The starting design was a nanobody modelled against a metalloregulator of the ArsR/SmtB transcription factor family from an unclassified Spirosoma.

Target sequence: MPNLSIDRAADVLKAVAHPSRIRIVLALTQQASINVSSLQQQLQLEQSLLSQHLTKLKDKKILISQRQGSEIYYSLADPTVVDVLQLMLILTESKRKHRV

Starting nanobody: QVQLVESGGGLVQAGGSLRLSCAASGRISSGDSFGWFRQAQGKEREFVATILGGTGSTYYTNSVKGRFTISRDDATNTVYLQMNSLKPEDTAIYYCAALVIGLDDSTGILPVNFYWGQGTQVTVSS

The predicted pose of the binder on its target:
Amino acid sequence: MPNLSIDRAADVLKAVAHPSRIRIVLALTQQASINVSSLQQQLQLEQSLLSQHLTKLKDKKILISQRQGSEIYYSLADPTVVDVLQLMLILTESKRKHRV
Amino acid sequence: QVQLVESGGGLVQAGGSLRLSCAASGRISSGDSFGWFRQAQGKEREFVATILGGTGSTYYTNSVKGRFTISRDDATNTVYLQMNSLKPEDTAIYYCAALVIGLDDSTGILPVNFYWGQGTQVTVSS
Repeated sequence: MPNLSIDRAADVLKAVAHPSRIRIVLALTQQASINVSSLQQQLQLEQSLLSQHLTKLKDKKILISQRQGSEIYYSLADPTVVDVLQLMLILTESKRKHRV
Repeated sequence: QVQLVESGGGLVQAGGSLRLSCAASGRISSGDSFGWFRQAQGKEREFVATILGGTGSTYYTNSVKGRFTISRDDATNTVYLQMNSLKPEDTAIYYCAALVIGLDDSTGILPVNFYWGQGTQVTVSS
């Protein structure tokens, strides 16, 4: 039988395997929650595409959403995914030549 | 725009200890990550340690586990590397680094930038 924790890890990796979705997750290290209009401005994505990315992340429990008035705010369900992304970025940068 | 300034390097005998400091200035938050890298003469720069912005978890290269400890003080934006049980193989220039995630409404683009300090020399004699 497949290990349930392995299936969850695969789901998380698939959900973040896109540059825009990585940037959404990383933005939430800087604010506890961000509304959709701010994310759209920061990522310069068309609304329908941003909505698709947010839905994919929410469906896999990477993000949670909360309505506050007429706005929908997103936050991280668990900051552990941030550690994975940041470590990958740090380790890949360590293998690049420093130009200046 | 972030600047990193290392200090605390020097000459120490094998078995000794040093504490490196890295003072960060500019826009830094607890959600950003810091790291230490080192470069020995004639070798490529290598990863030593990092403290991650998501949960504060730490990760070390195998050769320093149990001897080196990375830590941070968010009130002063300073990251430390406590180096114990030093060996001649630890001789290198040590660089502080930061992975900084910008939240910048004015540009409409979320920058993710990697900053380096100028380095501090650590020399471990036999």

The nanobody sat across a mostly helical surface. CDR1 hydrogen-bonded to target Q30 and Q86, and CDR2 to target D83 and Q86. Framework residues F37 and F47 covered target I90, while CDR3 reached from there to target R23 and Q42.

Numbering is sequential along each chain rather than by an antibody scheme, and residues belong to the nanobody unless marked as the target's. All structures and effects on binding described here were computed, not measured.

## Variant 1: D32E/Y59F/L99Q

D32 hydrogen-bonded to target Q30, Y59 lay against target L87, and L99 touched target Q86, L89 and I90. The variant was expected to be a weaker binder than the starting design. F59 kept its contact, but E32 lost the hydrogen bond, and Q99 left target I90 while bonding to the backbone of target Q86. A polar amide may suit this greasy patch poorly.

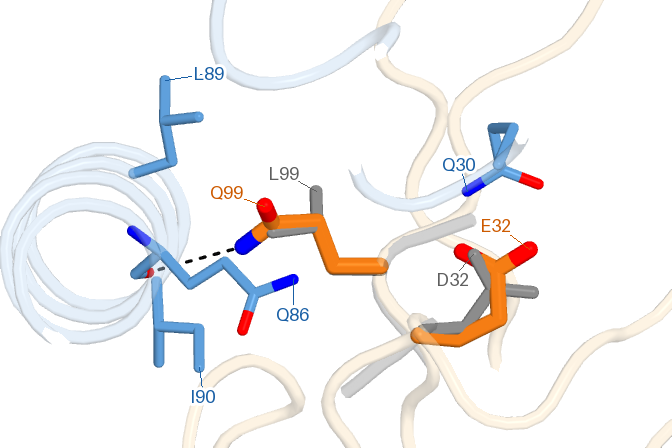
L99Q and D32E near target Q30, Q86, L89 and I90, with old side chains gray, new ones orange and target residues blue. In every panel, a dashed line is a polar contact in that particular model; the text follows the consensus of the predictions, so the two can differ.

## Variant 2: S33W/D105N/I109T

S33 hydrogen-bonded to target Q86, D105 had no lasting contact, and I109 grazed target Q42 and Q44. A much weaker binder was predicted. W33 pressed against target Q86 and I90, while N105 and T109 contributed little contact. L99 lost target I90, suggesting that the bulky tryptophan crowded its neighbours.

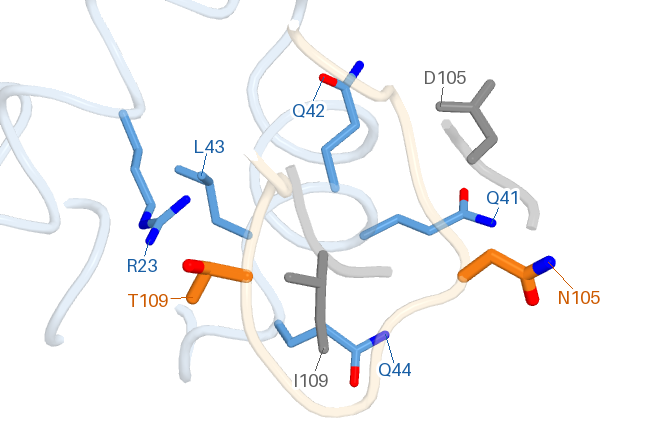
I109T and D105N, shown with target R23 and Q41 to Q44.

## Variant 3: S57A

S57 formed a hydrogen bond with target D83. With alanine there, the design was expected to bind about as well as before, and the start remained the current lead. A57 only brushed target D83, so the serine's bond appeared dispensable, perhaps because T55 also held that carboxylate.

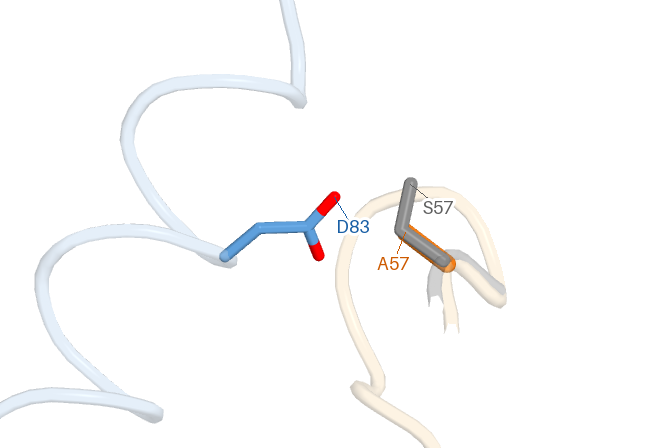
S57A beside target D83.

## Variant 4: I109M

I109 made only glancing contact with target Q42 and Q44. Methionine left predicted binding essentially unchanged and was not kept. M109 formed a backbone-to-backbone hydrogen bond with target Q42, and L110 reached target L43, but these additions brought no evident benefit.

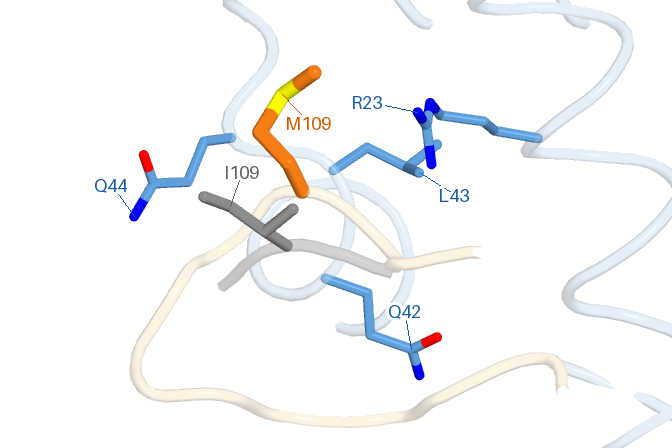
I109M near target R23, Q42, L43 and Q44.

## Variant 5: S29T/S57A

S29 hydrogen-bonded to target Q30, and S57 to target D83. This pair was expected to make a stronger binder and became the current lead. The nanobody's T29 kept its hydrogen bond and also nestled against target Q30, while Y59 gained target L91. Since S57A alone had been neutral, threonine probably supplied the gain, adding a methyl group without giving up the hydroxyl.

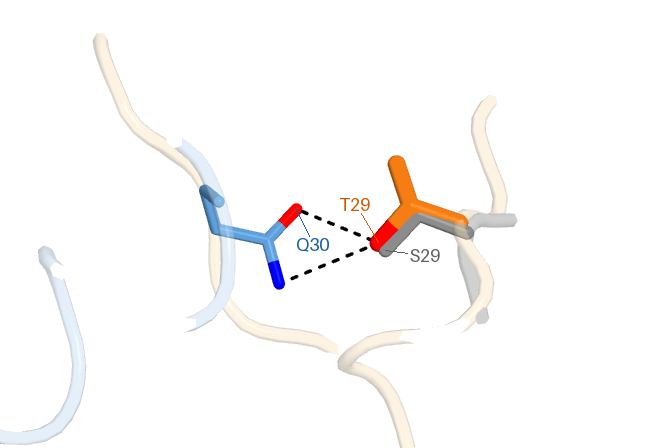
S29T beside target Q30.

## Variant 6: A57Y/V112W

A57 skimmed target D83, and V112 rested on target L26. Compared with the current lead, the variant was expected to be a far weaker binder. Y57 gained nothing, and W112 lay against target R23 and L89 instead. G54 and T55 lost their backbone bonds to target D83, so one or both large rings may have displaced CDR2.

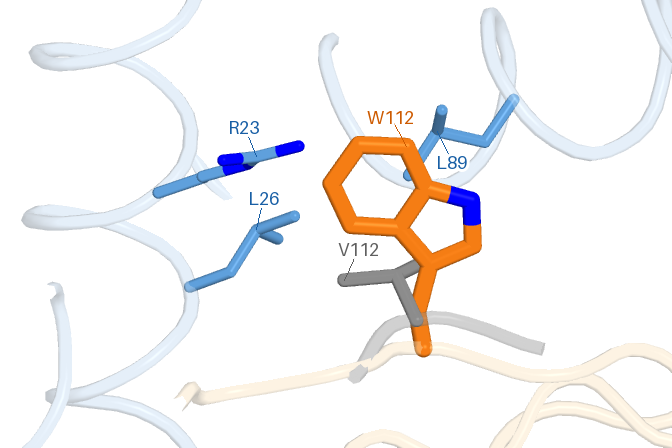
V112W among target R23, L26 and L89.

## Variant 7: L52R/F114K

L52 lay across target D83, Q86 and L87, and F114 across target L89, I90 and E93. The prediction was for a much weaker binder. R52 lost target L87 and formed no salt bridge with target D83. K114 bonded to the backbone of target I90 and T92, but F47 left target I90. Charged side chains were probably poor substitutes for hydrophobic cover on this helix.

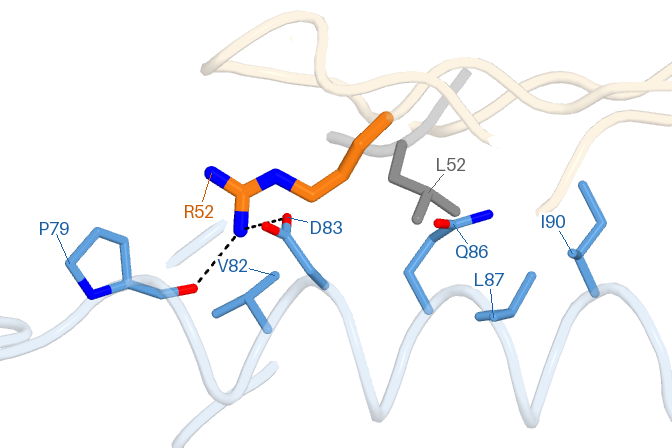
L52R near target D83, Q86, L87 and I90.

## Variant 8: G31N/G56N/I101T

The G31 backbone bonded to target Q86, G56 was just within reach of target D83, and I101 touched target L26 and Q30. Together, the mutations were expected to give a weaker binder. N31 made only faint contacts and N56 no stable ones. T101 gained a hydrogen bond to target Q30, while the nanobody's T29 and D32 lost theirs. CDR1 seemed to have loosened, though no single mutation could be blamed.

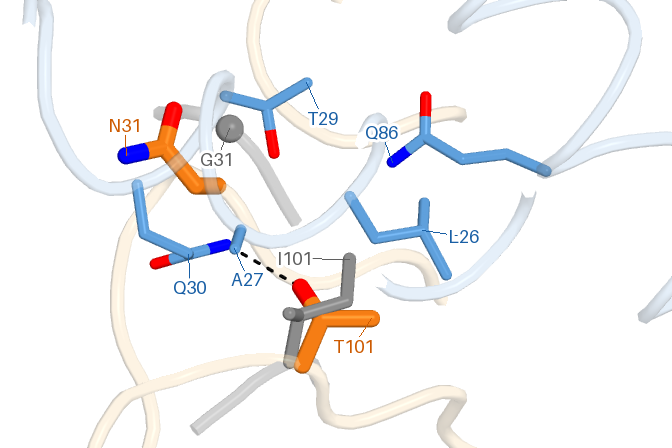
I101T and G31N with target L26, A27, T29, Q30 and Q86.

## Variant 9: T50G/L103I/L110D

T50 touched target I90, and L103 met target Q30 and Q42. L110 leaned on target R23 and A27, with its backbone bonded to target R23 and Q42. This combination was expected to be a far weaker binder. G50 lost contact, I103 retained only target Q42, and D110 had just a salt bridge to target R23. That charge pair apparently could not repay the lost packing and backbone bonds.

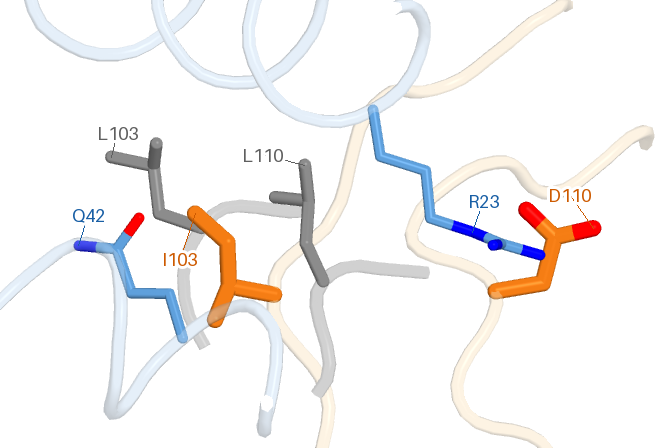
L110D and L103I near target R23 and Q42, with the old binder superimposed on the new pose.

## Variant 10: D32L/G54P/F114I

D32 bonded to target Q30, the G54 backbone bonded to target D83, and F114 covered target L89, I90 and E93. Predicted binding fell sharply. L32 had no persistent contact, I114 kept only target E93, and both P54 and T55 lacked backbone bonds to target D83. Proline has no amide hydrogen to donate, which plausibly added to the cost of losing the aromatic ring.

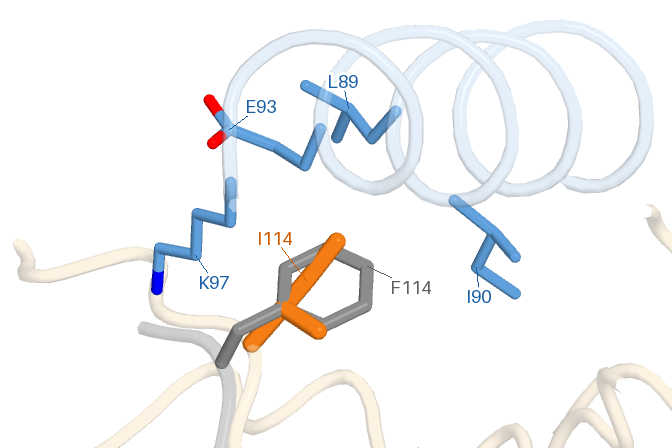
F114I near target L89, I90, E93 and K97.

## Variant 11: D32S/T55D/I109A

D32 bonded to target Q30, and I109 now rested against target Q44. T55 touched target P79 and held target D83 through both backbone and side chain. Here the models pointed to a much weaker binder. S32 and A109 made little or no contact, and D55 placed a negative charge beside target D83. Repulsion where there had been hydrogen bonding was a likely contributor.

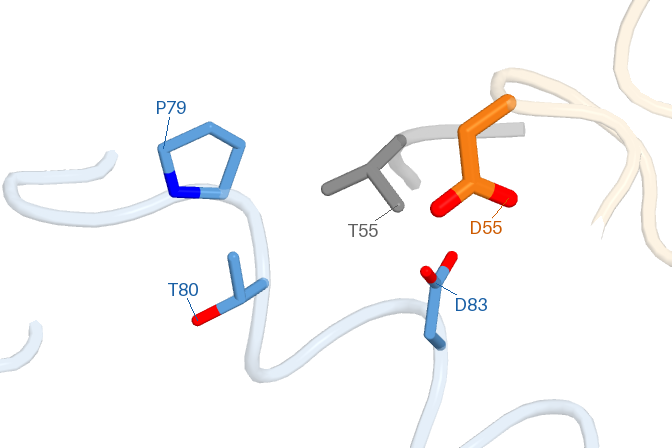
T55D near target P79, T80 and D83.

## Variant 12: D32A/I109D

D32 supplied a hydrogen bond to target Q30, and I109 a contact with target Q44. The double mutant was expected to be a far weaker binder. A32 fell out of contact, while D109 formed a salt bridge with target R23. The lost contacts may have mattered, but with the rest of the interface preserved, they did not clearly explain so large a drop.

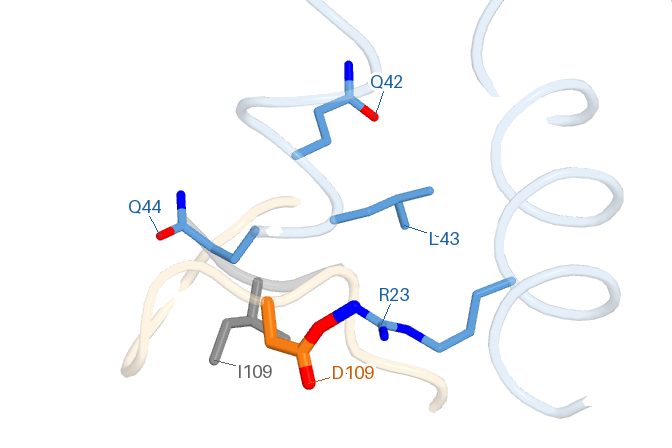
I109D near target R23, Q42, L43 and Q44.

## Variant 13: S33A

S33 hydrogen-bonded to target Q86. Alanine was expected to yield a stronger binder, and this variant became the current lead. A33 sat against target Q86 without the bond, and other contacts held. A hydroxyl must shed water on binding, so a small nonpolar group may have fitted more cheaply, without the bulk of the earlier tryptophan.

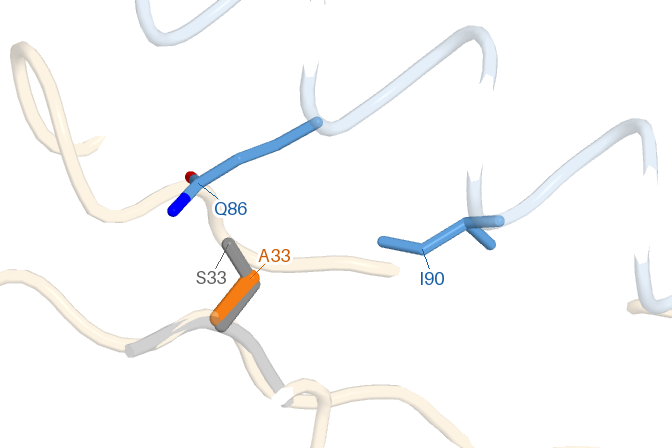
S33A beside target Q86 and I90.

## Variant 14: G31N/I101T/P111Q

G31 made a backbone bond to target Q86, I101 touched target L26 and Q30, and P111 grazed target R23. The result was predicted to be a stronger binder and took over as the current lead. N31 kept the backbone bond, lay against target T29 and bonded to that residue's backbone. T101 retained the isoleucine's partners, Q111 made no lasting contact, and L99 and L110 picked up target I90 and L43, respectively.

G31N and I101T had also appeared in variant 8, with G56N and without S33A or P111Q. Their value therefore seemed to depend on context, and no mutation could be credited alone.

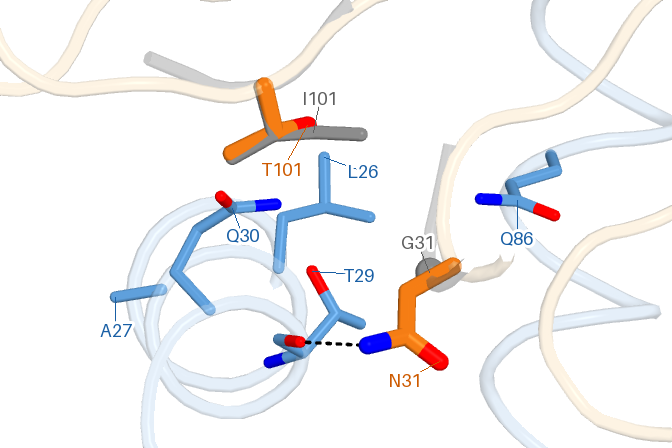
I101T and G31N among target L26, A27, T29, Q30 and Q86.

## Variant 15: Y59L

Y59 lay against target L87 and L91. The leucine variant was expected to be a comparable binder and was not adopted. L59 scarcely reached target L87, and F47 lost target I90. The contacts did not explain why this thinner packing was tolerated.

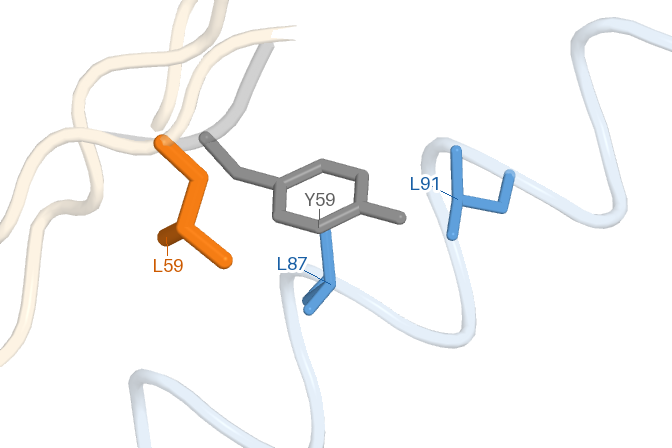
Y59L near target L87 and L91.

## Variant 16: N31S/D32N/A57S

N31 engaged target T29 and Q86, D32 by now only brushed target Q30 and Q86, and A57 skimmed target D83. Predicted binding hardly moved, so the current lead stood. S31 kept only the backbone bond to target Q86, N32 remained marginal, and S57 restored the hydrogen bond to target D83. D32 may have been replaceable here because its bond to target Q30 was already gone.

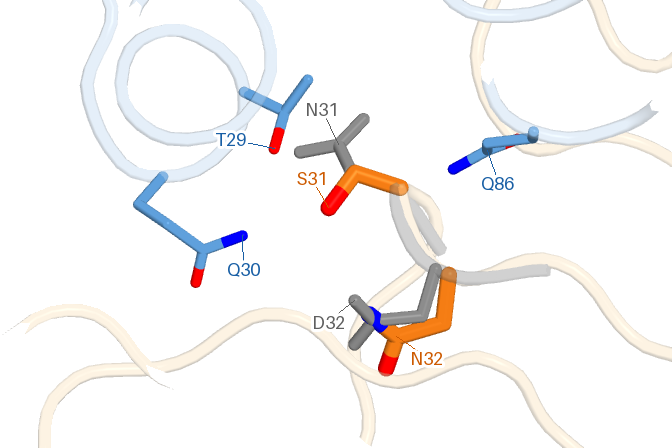
N31S and D32N near target T29, Q30 and Q86.

## The final design and what the predictions favored

The best design was variant 14, carrying S29T/G31N/S33A/S57A/I101T/P111Q. It had a confidently modelled interface and was expected to be a far stronger binder than the start.

Final nanobody: QVQLVESGGGLVQAGGSLRLSCAASGRITSNDAFGWFRQAQGKEREFVATILGGTGATYYTNSVKGRFTISRDDATNTVYLQMNSLKPEDTAIYYCAALVTGLDDSTGILQVNFYWGQGTQVTVSS

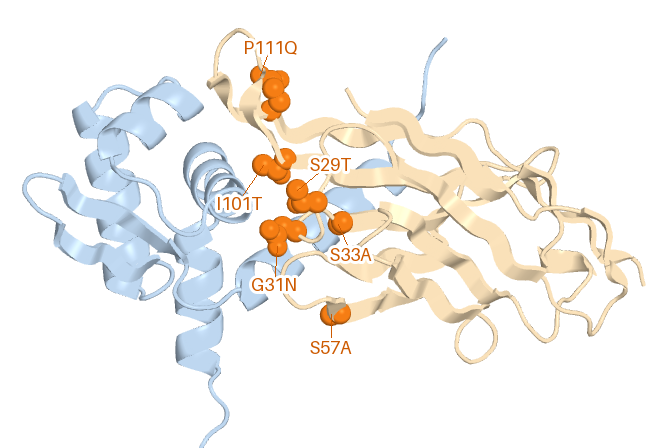
The whole final complex, with the target pale blue, the nanobody pale orange and side chains that differ from the start as orange spheres.

The predictions favored hydrophobic cover over target L87, L89, I90 and L91, supplied by F37, F47, L52, L99 and F114, with either tyrosine or leucine at 59. Target D83 was best met by G54 and an uncharged hydrogen-bond donor, T55. Near target R23, A27 and Q42, the favored arrangement was L110 with its backbone bonds. Around target T29, Q30 and Q86, modest side chains fared best: threonine at 29, alanine at 33 and, in a suitable context, asparagine at 31 with threonine at 101.

Changes to avoid, all inferred from combined mutations, were tryptophan at 33 or 112, proline at 54, an acid facing target D83, and polar or charged replacements in the hydrophobic patch. The predictions also disfavored replacing D32 while it still bonded to target Q30, and trading hydrophobic residues at 109 or 110 for a salt bridge to target R23.